# Variants of an antibody Fv modelled against Bradyrhizobium PhoB

The starting design is an antibody Fv that sits against strands and adjoining loops of PhoB, an OmpR-family phosphate regulon response regulator from an unclassified Bradyrhizobium. The heavy chain (HC) makes most of the contact, with some help from the light chain (LC). All structures and binding effects described here are computed, not measured.

Target sequence: MEVPKNQASKQLSDGDEQSNSARVACSRDHLEFLDVVMDVRTQRVSRSGRPIKMRPVEFRLLQYFLEHPQQVFSRAELLSSIWGQHLHVVSRTVDVHVGRLRKALNKNGQPNCIRTVHSRGYSLDAQD

Starting design: VH: QVQLQESGPGLVKPSETLSLTCTVSGFLIMNYGWHWVRQAPGKGLEWLGVIYGAGSTNYNTPFTSRLTISVDTSKNQFSLKLSSVTAADTAVYYCAREIFYPLDHWGQGTLVTVSS VL: EIVLTQSPDFQSVTPKEKVTITCRASQSVDHYLHWYQQKPDQSPKLLIKHTSGLESGIPSRFSGSGSGTDFTLTINSLEAEDAATYYCQQTYGGTSTFGQGTKLEIK

Structure prediction before any mutation:
Amino acid sequence: MEVPKNQASKQLSDGDEQSNSARVACSRDHLEFLDVVMDVRTQRVSRSGRPIKMRPVEFRLLQYFLEHPQQVFSRAELLSSIWGQHLHVVSRTVDVHVGRLRKALNKNGQPNCIRTVHSRGYSLDAQD
Amino acid sequence: QVQLQESGPGLVKPSETLSLTCTVSGFLIMNYGWHWVRQAPGKGLEWLGVIYGAGSTNYNTPFTSRLTISVDTSKNQFSLKLSSVTAADTAVYYCAREIFYPLDHWGQGTLVTVSS
Amino acid sequence: EIVLTQSPDFQSVTPKEKVTITCRASQSVDHYLHWYQQKPDQSPKLLIKHTSGLESGIPSRFSGSGSGTDFTLTINSLEAEDAATYYCQQTYGGTSTFGQGTKLEIK
């Protein structure tokens, strides 16, 4: 199962939307969706312009979501992509780290943007 | 193409309110932090405060009673109001964008003189 | 309040020399220390971010180092265009502060 090509760079370059406010150009080093901004090279992330402390696993998880905004990922897909072949890491580990990611992103009262899609998995999306 | 531009009256009378607006182009105001910094003639930089895109603020301690920073996302602008001004508030006022703590884009600055 | 004290306040230097400007914080600011250059009648310009990160478009003769309370901006092989006032800024605390500035002039 391949990751759909509806990634952040395609959405942000949907007609090269860098020219206007709603969409910002993504590069390999700069990812944005909603009010979440990430600098991959320096490993920094902000929500609504306010910088966020983030552990390495949550950073990688968020990076994966930002590379594929609005795409629904199953727990198995997330486990494989973030933890690879670490068999000592079990399936509920994804739920724990998604929870930590939400806490970090929502720390200052911002609305949740990691959506649980019932029976399907998780998505970076504004809509519930 | 990215610009921050301060605008507002260059002369303000003592005891009145200094009011400035920074117009932002090239970035969504929601996604960054937005600062006001001033510089009295011949003096160094003085940080006044910040507003983040969602509206939260932090103000430099001496200014907490007089300073209000606000954001208007529909106009992609943020504003400064400094009440009860004196001659000590005469300065060049800069607006600036924060990304991951440092201020990487600055407006050209606007001189505000407080004088009778 | 976190006070940043720069040294020296003023320095007259010869082109091609190595220049060192220091910034001392009244308490630890970890790595949240940034450097700016301001030329006469211009806005400040970011040079160094997060202690040692060179901002895009800044010449490689500029470098930053330090941690905690003691920080240094270094200009290797000074150029005439580097005549300016330099400021450090901390962003560790709830309120940000700037150092008082260091003015460099070229002999």

Numbering is sequential along each chain. In CDR-H3, HC Phe100 lies across target Val37, Met38, Asp39, Arg44, Val45 and Ser46. CDR-H1 hydrogen-bonds to target Glu32 and, together with CDR-H2, holds the target loop from Ser48 to Arg50. LC His50 rests against target Arg44, while LC Lys49 sits near the similarly charged target Arg41.

## 1. HC A54M + F100W

We begin with HC A54M + F100W, which is predicted to hurt binding severely. In the parent sequence, HC Ala54 grazes target Ser48 and HC Phe100 covers the strands. Both replacements are larger and may crowd the interface, but the variant has no reliable pose, and their effects cannot be separated.

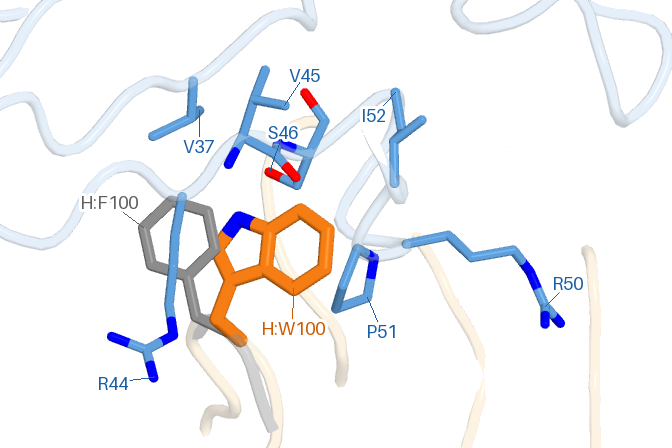
HC F100W is overlaid on the parent pose near target Val37, Arg44 and Ser46, with the old side chain gray, the new one orange and target residues blue. Each close-up shows one of several predicted models, with close polar atoms joined by dashes; the description keeps to bonds found in a majority of the models.

## 2. HC L28Y + N31M + Y101R

Grafting HC L28Y + N31M + Y101R onto the parent sequence greatly loosens its modelled grip. HC Leu28 has no stable target contact, whereas HC Asn31 hydrogen-bonds to target Glu32 and HC Tyr101 leans on target Pro51. Losing the amide and the aromatic ring could both matter, although the variant cannot be placed with confidence.

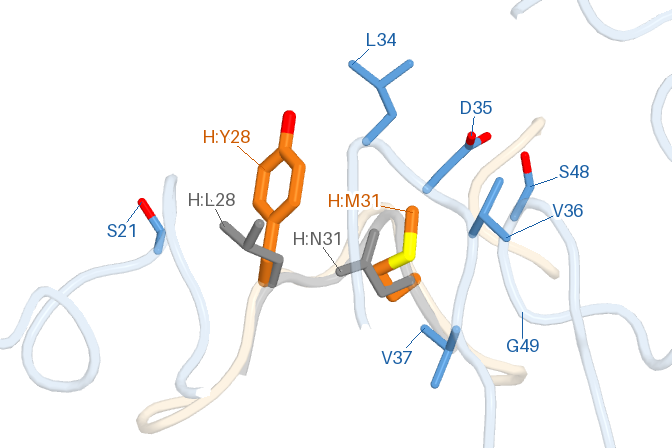
HC N31M and L28Y are overlaid on the parent pose near target Asp35, Val37 and Gly49.

## 3. HC Y101P

Consider HC Y101P, which sharply worsens predicted binding. Proline removes the aromatic ring that meets target Pro51 and restricts the CDR-H3 backbone. Either effect could explain why no dependable pose emerges.

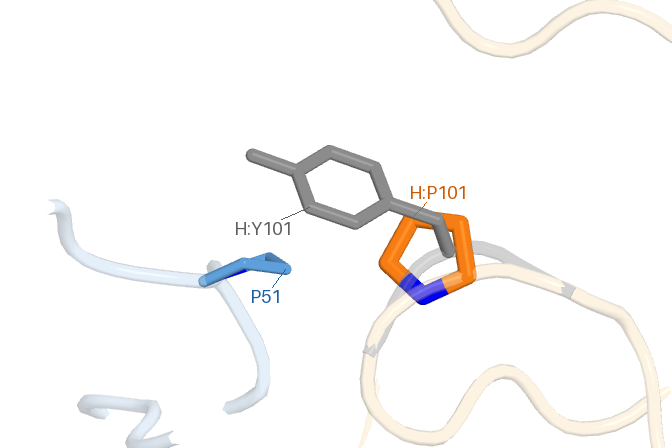
HC Y101P is superimposed on the parent pose beside target Pro51.

## 4. HC M30A + LC H50L

Predicted binding by the HC M30A + LC H50L variant falls far behind that of the parent sequence. The mutations trim the HC side chain touching target Asp35 and put a nonpolar LC side chain beside target Arg44. The resulting geometry is uncertain, and neither mutation can be blamed alone.

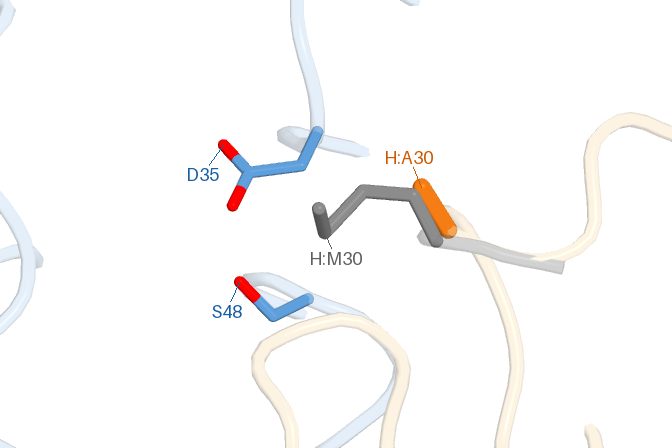
HC M30A is shown with target Asp35 and Ser48.

## 5. HC F100V

We turn to HC F100V, which is expected to hurt binding badly. Valine has less reach than the phenylalanine spanning target Val37 to Asp39 and Arg44 to Ser46, and no convincing pose results. In this parent sequence, the rest of the interface may be unable to make up for the lost packing.

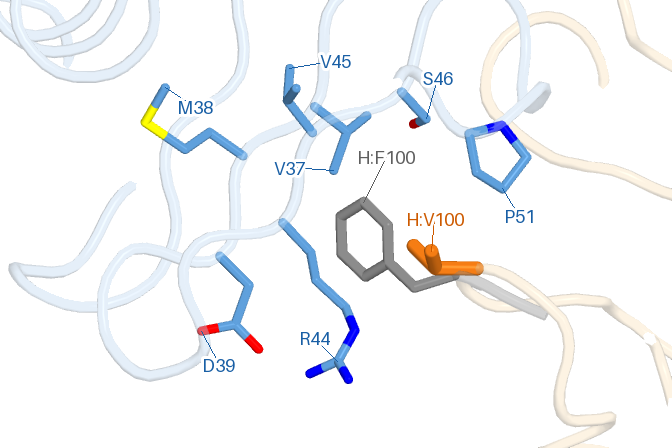
HC F100V is laid onto the parent pose near target Val37, Asp39 and Arg44.

## 6. HC Y52A + G53A

Introducing HC Y52A + G53A greatly weakens the predicted hold on PhoB. In the parent sequence, HC Tyr52 lies against target Gly49 and Arg50, and HC Gly53 shares a main-chain hydrogen bond with target Ser48. Removing the ring or adding a methyl group could disturb this close fit, though the variant's placement is unresolved.

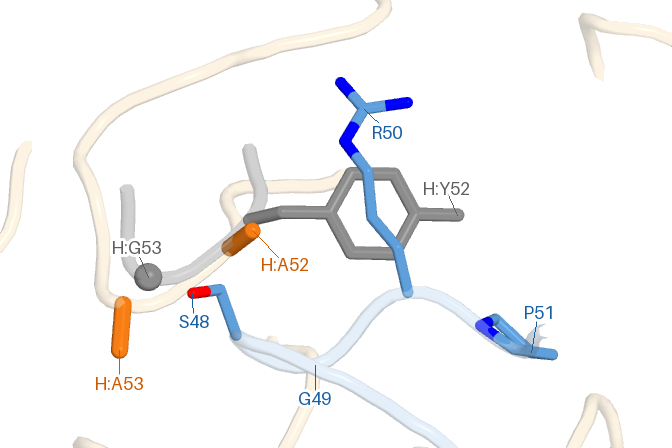
HC Y52A + G53A is shown beside target Ser48, Gly49, Arg50 and Pro51.

## 7. LC H50A

Consider LC H50A, which makes computed binding much worse. Alanine lacks the ring that rests on target Arg44, and the complex has no well-defined pose. This single mutation suggests that the position needs a side chain long enough to engage the arginine.

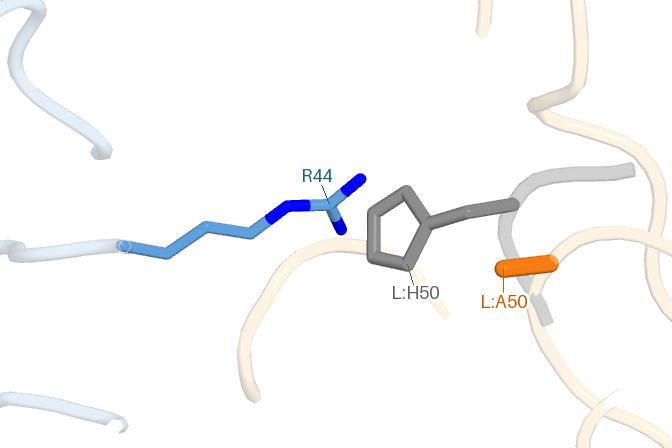
LC H50A is shown with target Arg44.

## 8. HC A54D

Predicted binding by the HC A54D variant far surpasses that of the parent sequence. Where alanine only brushes target Ser48, aspartate packs against it and forms a salt bridge with target Arg50. This charge pairing probably accounts for the gain, which comes despite HC Met30 losing its packing against target Asp35. The variant becomes the parent sequence.

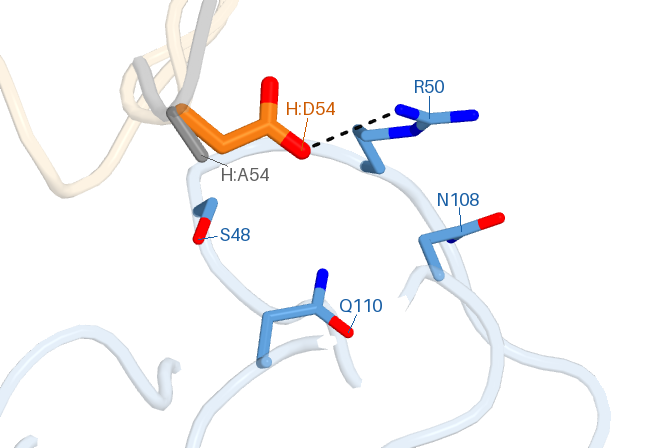
HC A54D is shown with target Ser48, Arg50, Asn108 and Gln110.

## 9. HC F100P

We next examine HC F100P, which is predicted to damage binding heavily. HC Phe100 still covers target Val37, Asp39 and Arg44 to Ser46 in the parent sequence. Proline offers less surface and may distort the loop, but there is no trustworthy pose to confirm this.

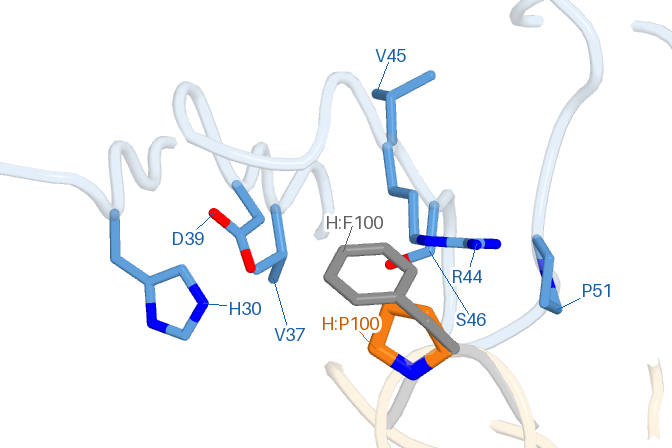
HC F100P is overlaid on the parent pose near target Val37, Arg44 and Ser46.

## 10. HC M30Y + G33K + Y52T

Grafting HC M30Y + G33K + Y52T onto the parent sequence drastically loosens its computed grip. HC Met30 and Gly33 make only glancing contact around target Gly49, while HC Tyr52 packs against that residue and target Arg50. Added bulk in CDR-H1 or loss of the CDR-H2 ring could be responsible; the new contacts cannot be assigned.

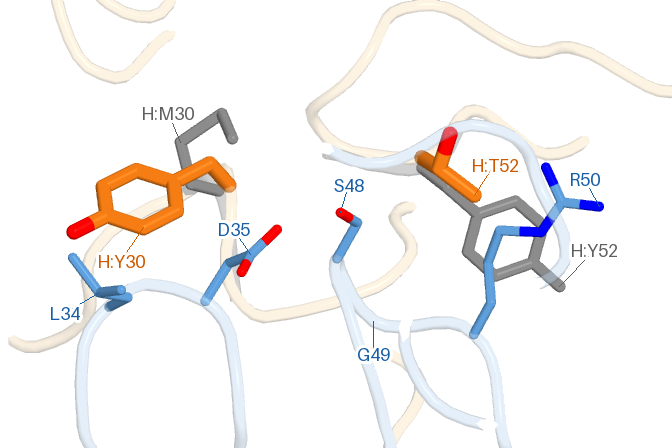
HC M30Y and Y52T are laid onto the parent pose near target Asp35, Gly49 and Arg50.

## 11. HC N31S + D54R + F100V

Consider HC N31S + D54R + F100V, which greatly worsens modelled binding. The mutations shorten the side chain bonded to target Glu32, put a positive charge where aspartate pairs with target Arg50, and reduce coverage of the strands. Charge repulsion is a plausible contributor, but it is not isolated and the pose is unreliable.

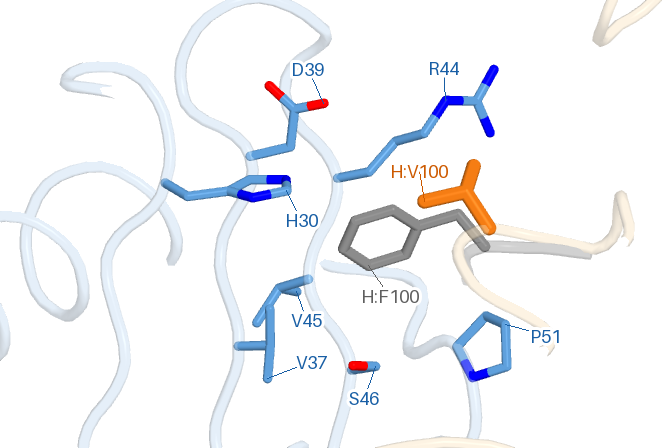
HC F100V is superimposed on the parent pose near target His30, Val37 and Arg44.

## 12. HC N31E + Y32Q + S56E

Expected binding by the HC N31E + Y32Q + S56E variant trails that of the parent sequence by a wide margin. Each original residue forms a hydrogen bond: HC Asn31 and Tyr32 with target Glu32, and HC Ser56 with target Arg50. No clear pose emerges, perhaps because those bonds are disrupted or HC Glu31 repels target Glu32.

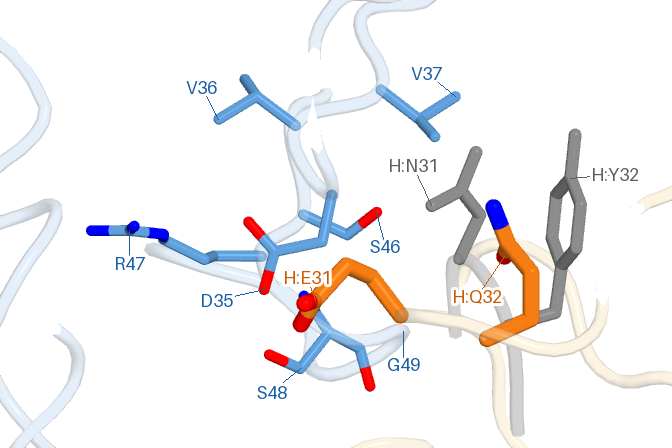
HC N31E and Y32Q are overlaid on the parent pose near target Asp35, Val37 and Gly49.

## 13. HC E98F + LC H50L

We turn to HC E98F + LC H50L, which is predicted to hurt binding greatly. HC Glu98 only skims target Gly49 and Pro51, whereas phenylalanine packs against Pro51 in a shifted pose. LC Leu50 keeps little of the histidine's contact with target Arg44. That loss, or the shift itself, may outweigh the added packing.

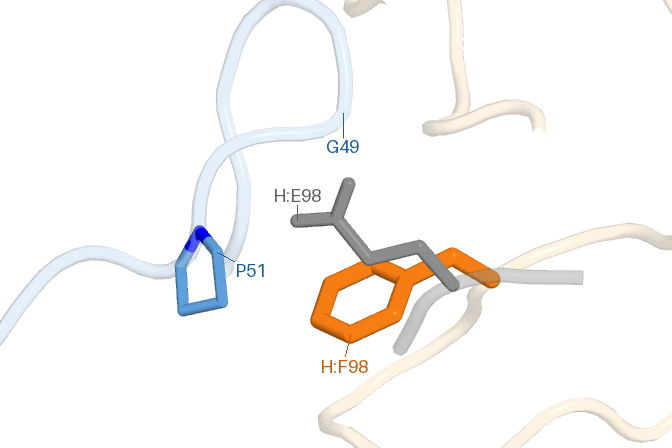
HC E98F is shown with target Gly49 and Pro51.

## 14. HC M30R + HC F100V + LC G53V

Adding HC M30R + HC F100V + LC G53V to the parent sequence improves its predicted grip. LC Val53 packs against target Arg41 and Thr42, where glycine has no lasting contact. HC Val100 keeps the part of the phenylalanine footprint from target Arg44 to Ser46, and HC Arg30, like methionine, only grazes the target.

The pose also shifts. HC Ile99 gains packing against target Val37, and HC Tyr32 against target Glu32. HC Asn31 gives up its hydrogen bond to target Glu32 and its contact with Val37, meeting target Asp35 instead. Since HC F100V alone fares badly in variant 5, it probably depends on the accompanying mutations or the inherited HC Asp54, though none can be credited individually. All three mutations are carried forward.

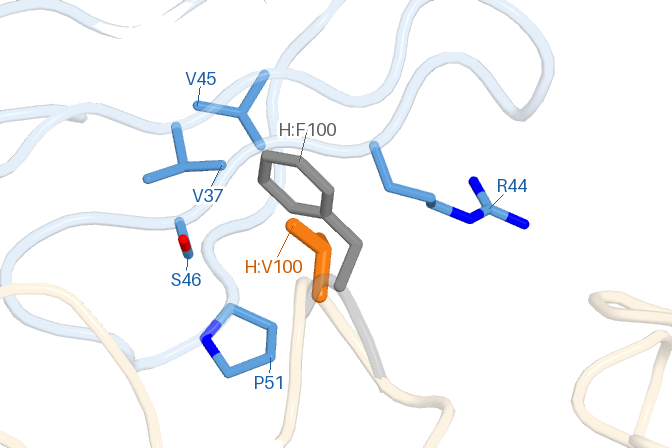
HC F100V is shown near target Val37, Arg44 and Ser46, with the earlier binder laid onto the new pose.

## 15. LC H50E + G93N

Consider LC H50E + G93N, which improves computed binding. Glutamate preserves the histidine's packing against target Thr42 and Arg44 and adds a salt bridge to Arg44. LC residue 93 has no persistent target contact before or after, so the salt bridge is the likelier cause, although it is not tested alone. Both mutations enter the parent sequence.

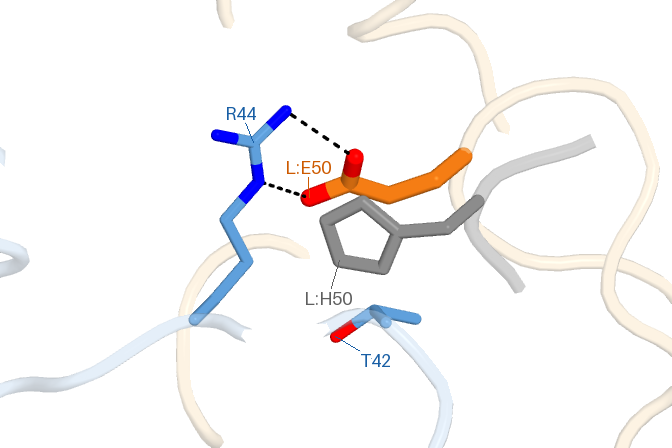
LC H50E is shown with target Thr42 and Arg44.

## 16. HC E98P + HC V100D + LC K49S

Predicted binding by the HC E98P + HC V100D + LC K49S variant falls far short of that of the parent sequence. In the parent, LC Lys49 now forms salt bridges with target Asp29 and Asp39, which serine cannot reproduce. HC Asp100 brings charge to a site lined partly by target Val37, Val45 and Pro51, while proline at the lightly contacting HC position 98 may bend the loop. Any of these could contribute, and the pose is undetermined.

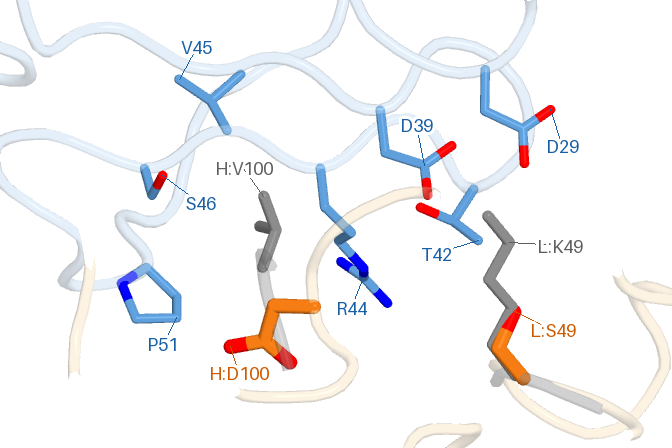
HC V100D and LC K49S are overlaid on the parent pose near target Asp29, Asp39, Arg44 and Val45.

## Best design and target preferences

Variant 15 ranks highest, with predicted binding far better than at the start and a confidently modelled interface. It carries HC M30R + A54D + F100V and LC H50E + G53V + G93N.

Final design: VH: QVQLQESGPGLVKPSETLSLTCTVSGFLIRNYGWHWVRQAPGKGLEWLGVIYGDGSTNYNTPFTSRLTISVDTSKNQFSLKLSSVTAADTAVYYCAREIVYPLDHWGQGTLVTVSS VL: EIVLTQSPDFQSVTPKEKVTITCRASQSVDHYLHWYQQKPDQSPKLLIKETSVLESGIPSRFSGSGSGTDFTLTINSLEAEDAATYYCQQTYNGTSTFGQGTKLEIK

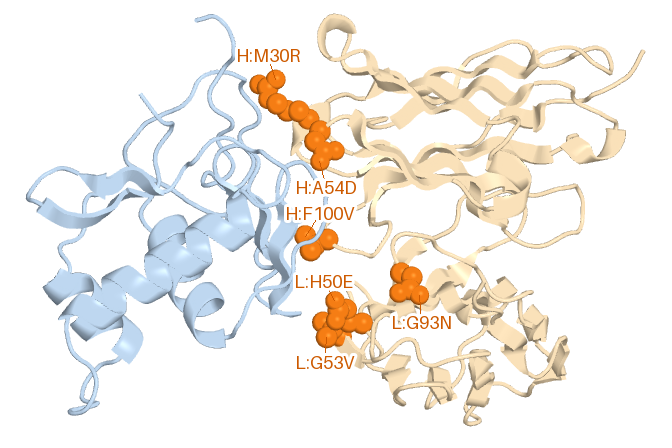
The final complex is shown with PhoB pale blue, the Fv pale orange and side chains that differ from the start as orange spheres.

The predictions favor acidic side chains facing the target's arginines: HC Asp54 opposite Arg50, the clearest single gain, and LC Glu50 opposite Arg44. Charge matching is local, since LC Lys49 pairs with target Asp29 and Asp39.

Along the target loop from Ser48 to Pro51, they favor keeping the rings of HC Tyr52 and Tyr101 and the main-chain hydrogen bonds of HC Asn31 and Gly53. HC Ser56 and Tyr32 supply polar partners for target Arg50 and Glu32, respectively. Over the strands, HC position 100 appears to need a hydrophobic side chain: phenylalanine in the original pose, or valine in the shifted one, where HC Ile99 and LC Val53 add packing.

The predictions disfavor proline at HC 100 or 101, alanine at LC 50, and shrinking HC Phe100 without support elsewhere. Combined mutations also argue, less directly, against positive charge at HC 54, acids at HC 31 or 100, and replacing several hydrogen-bonding residues at once.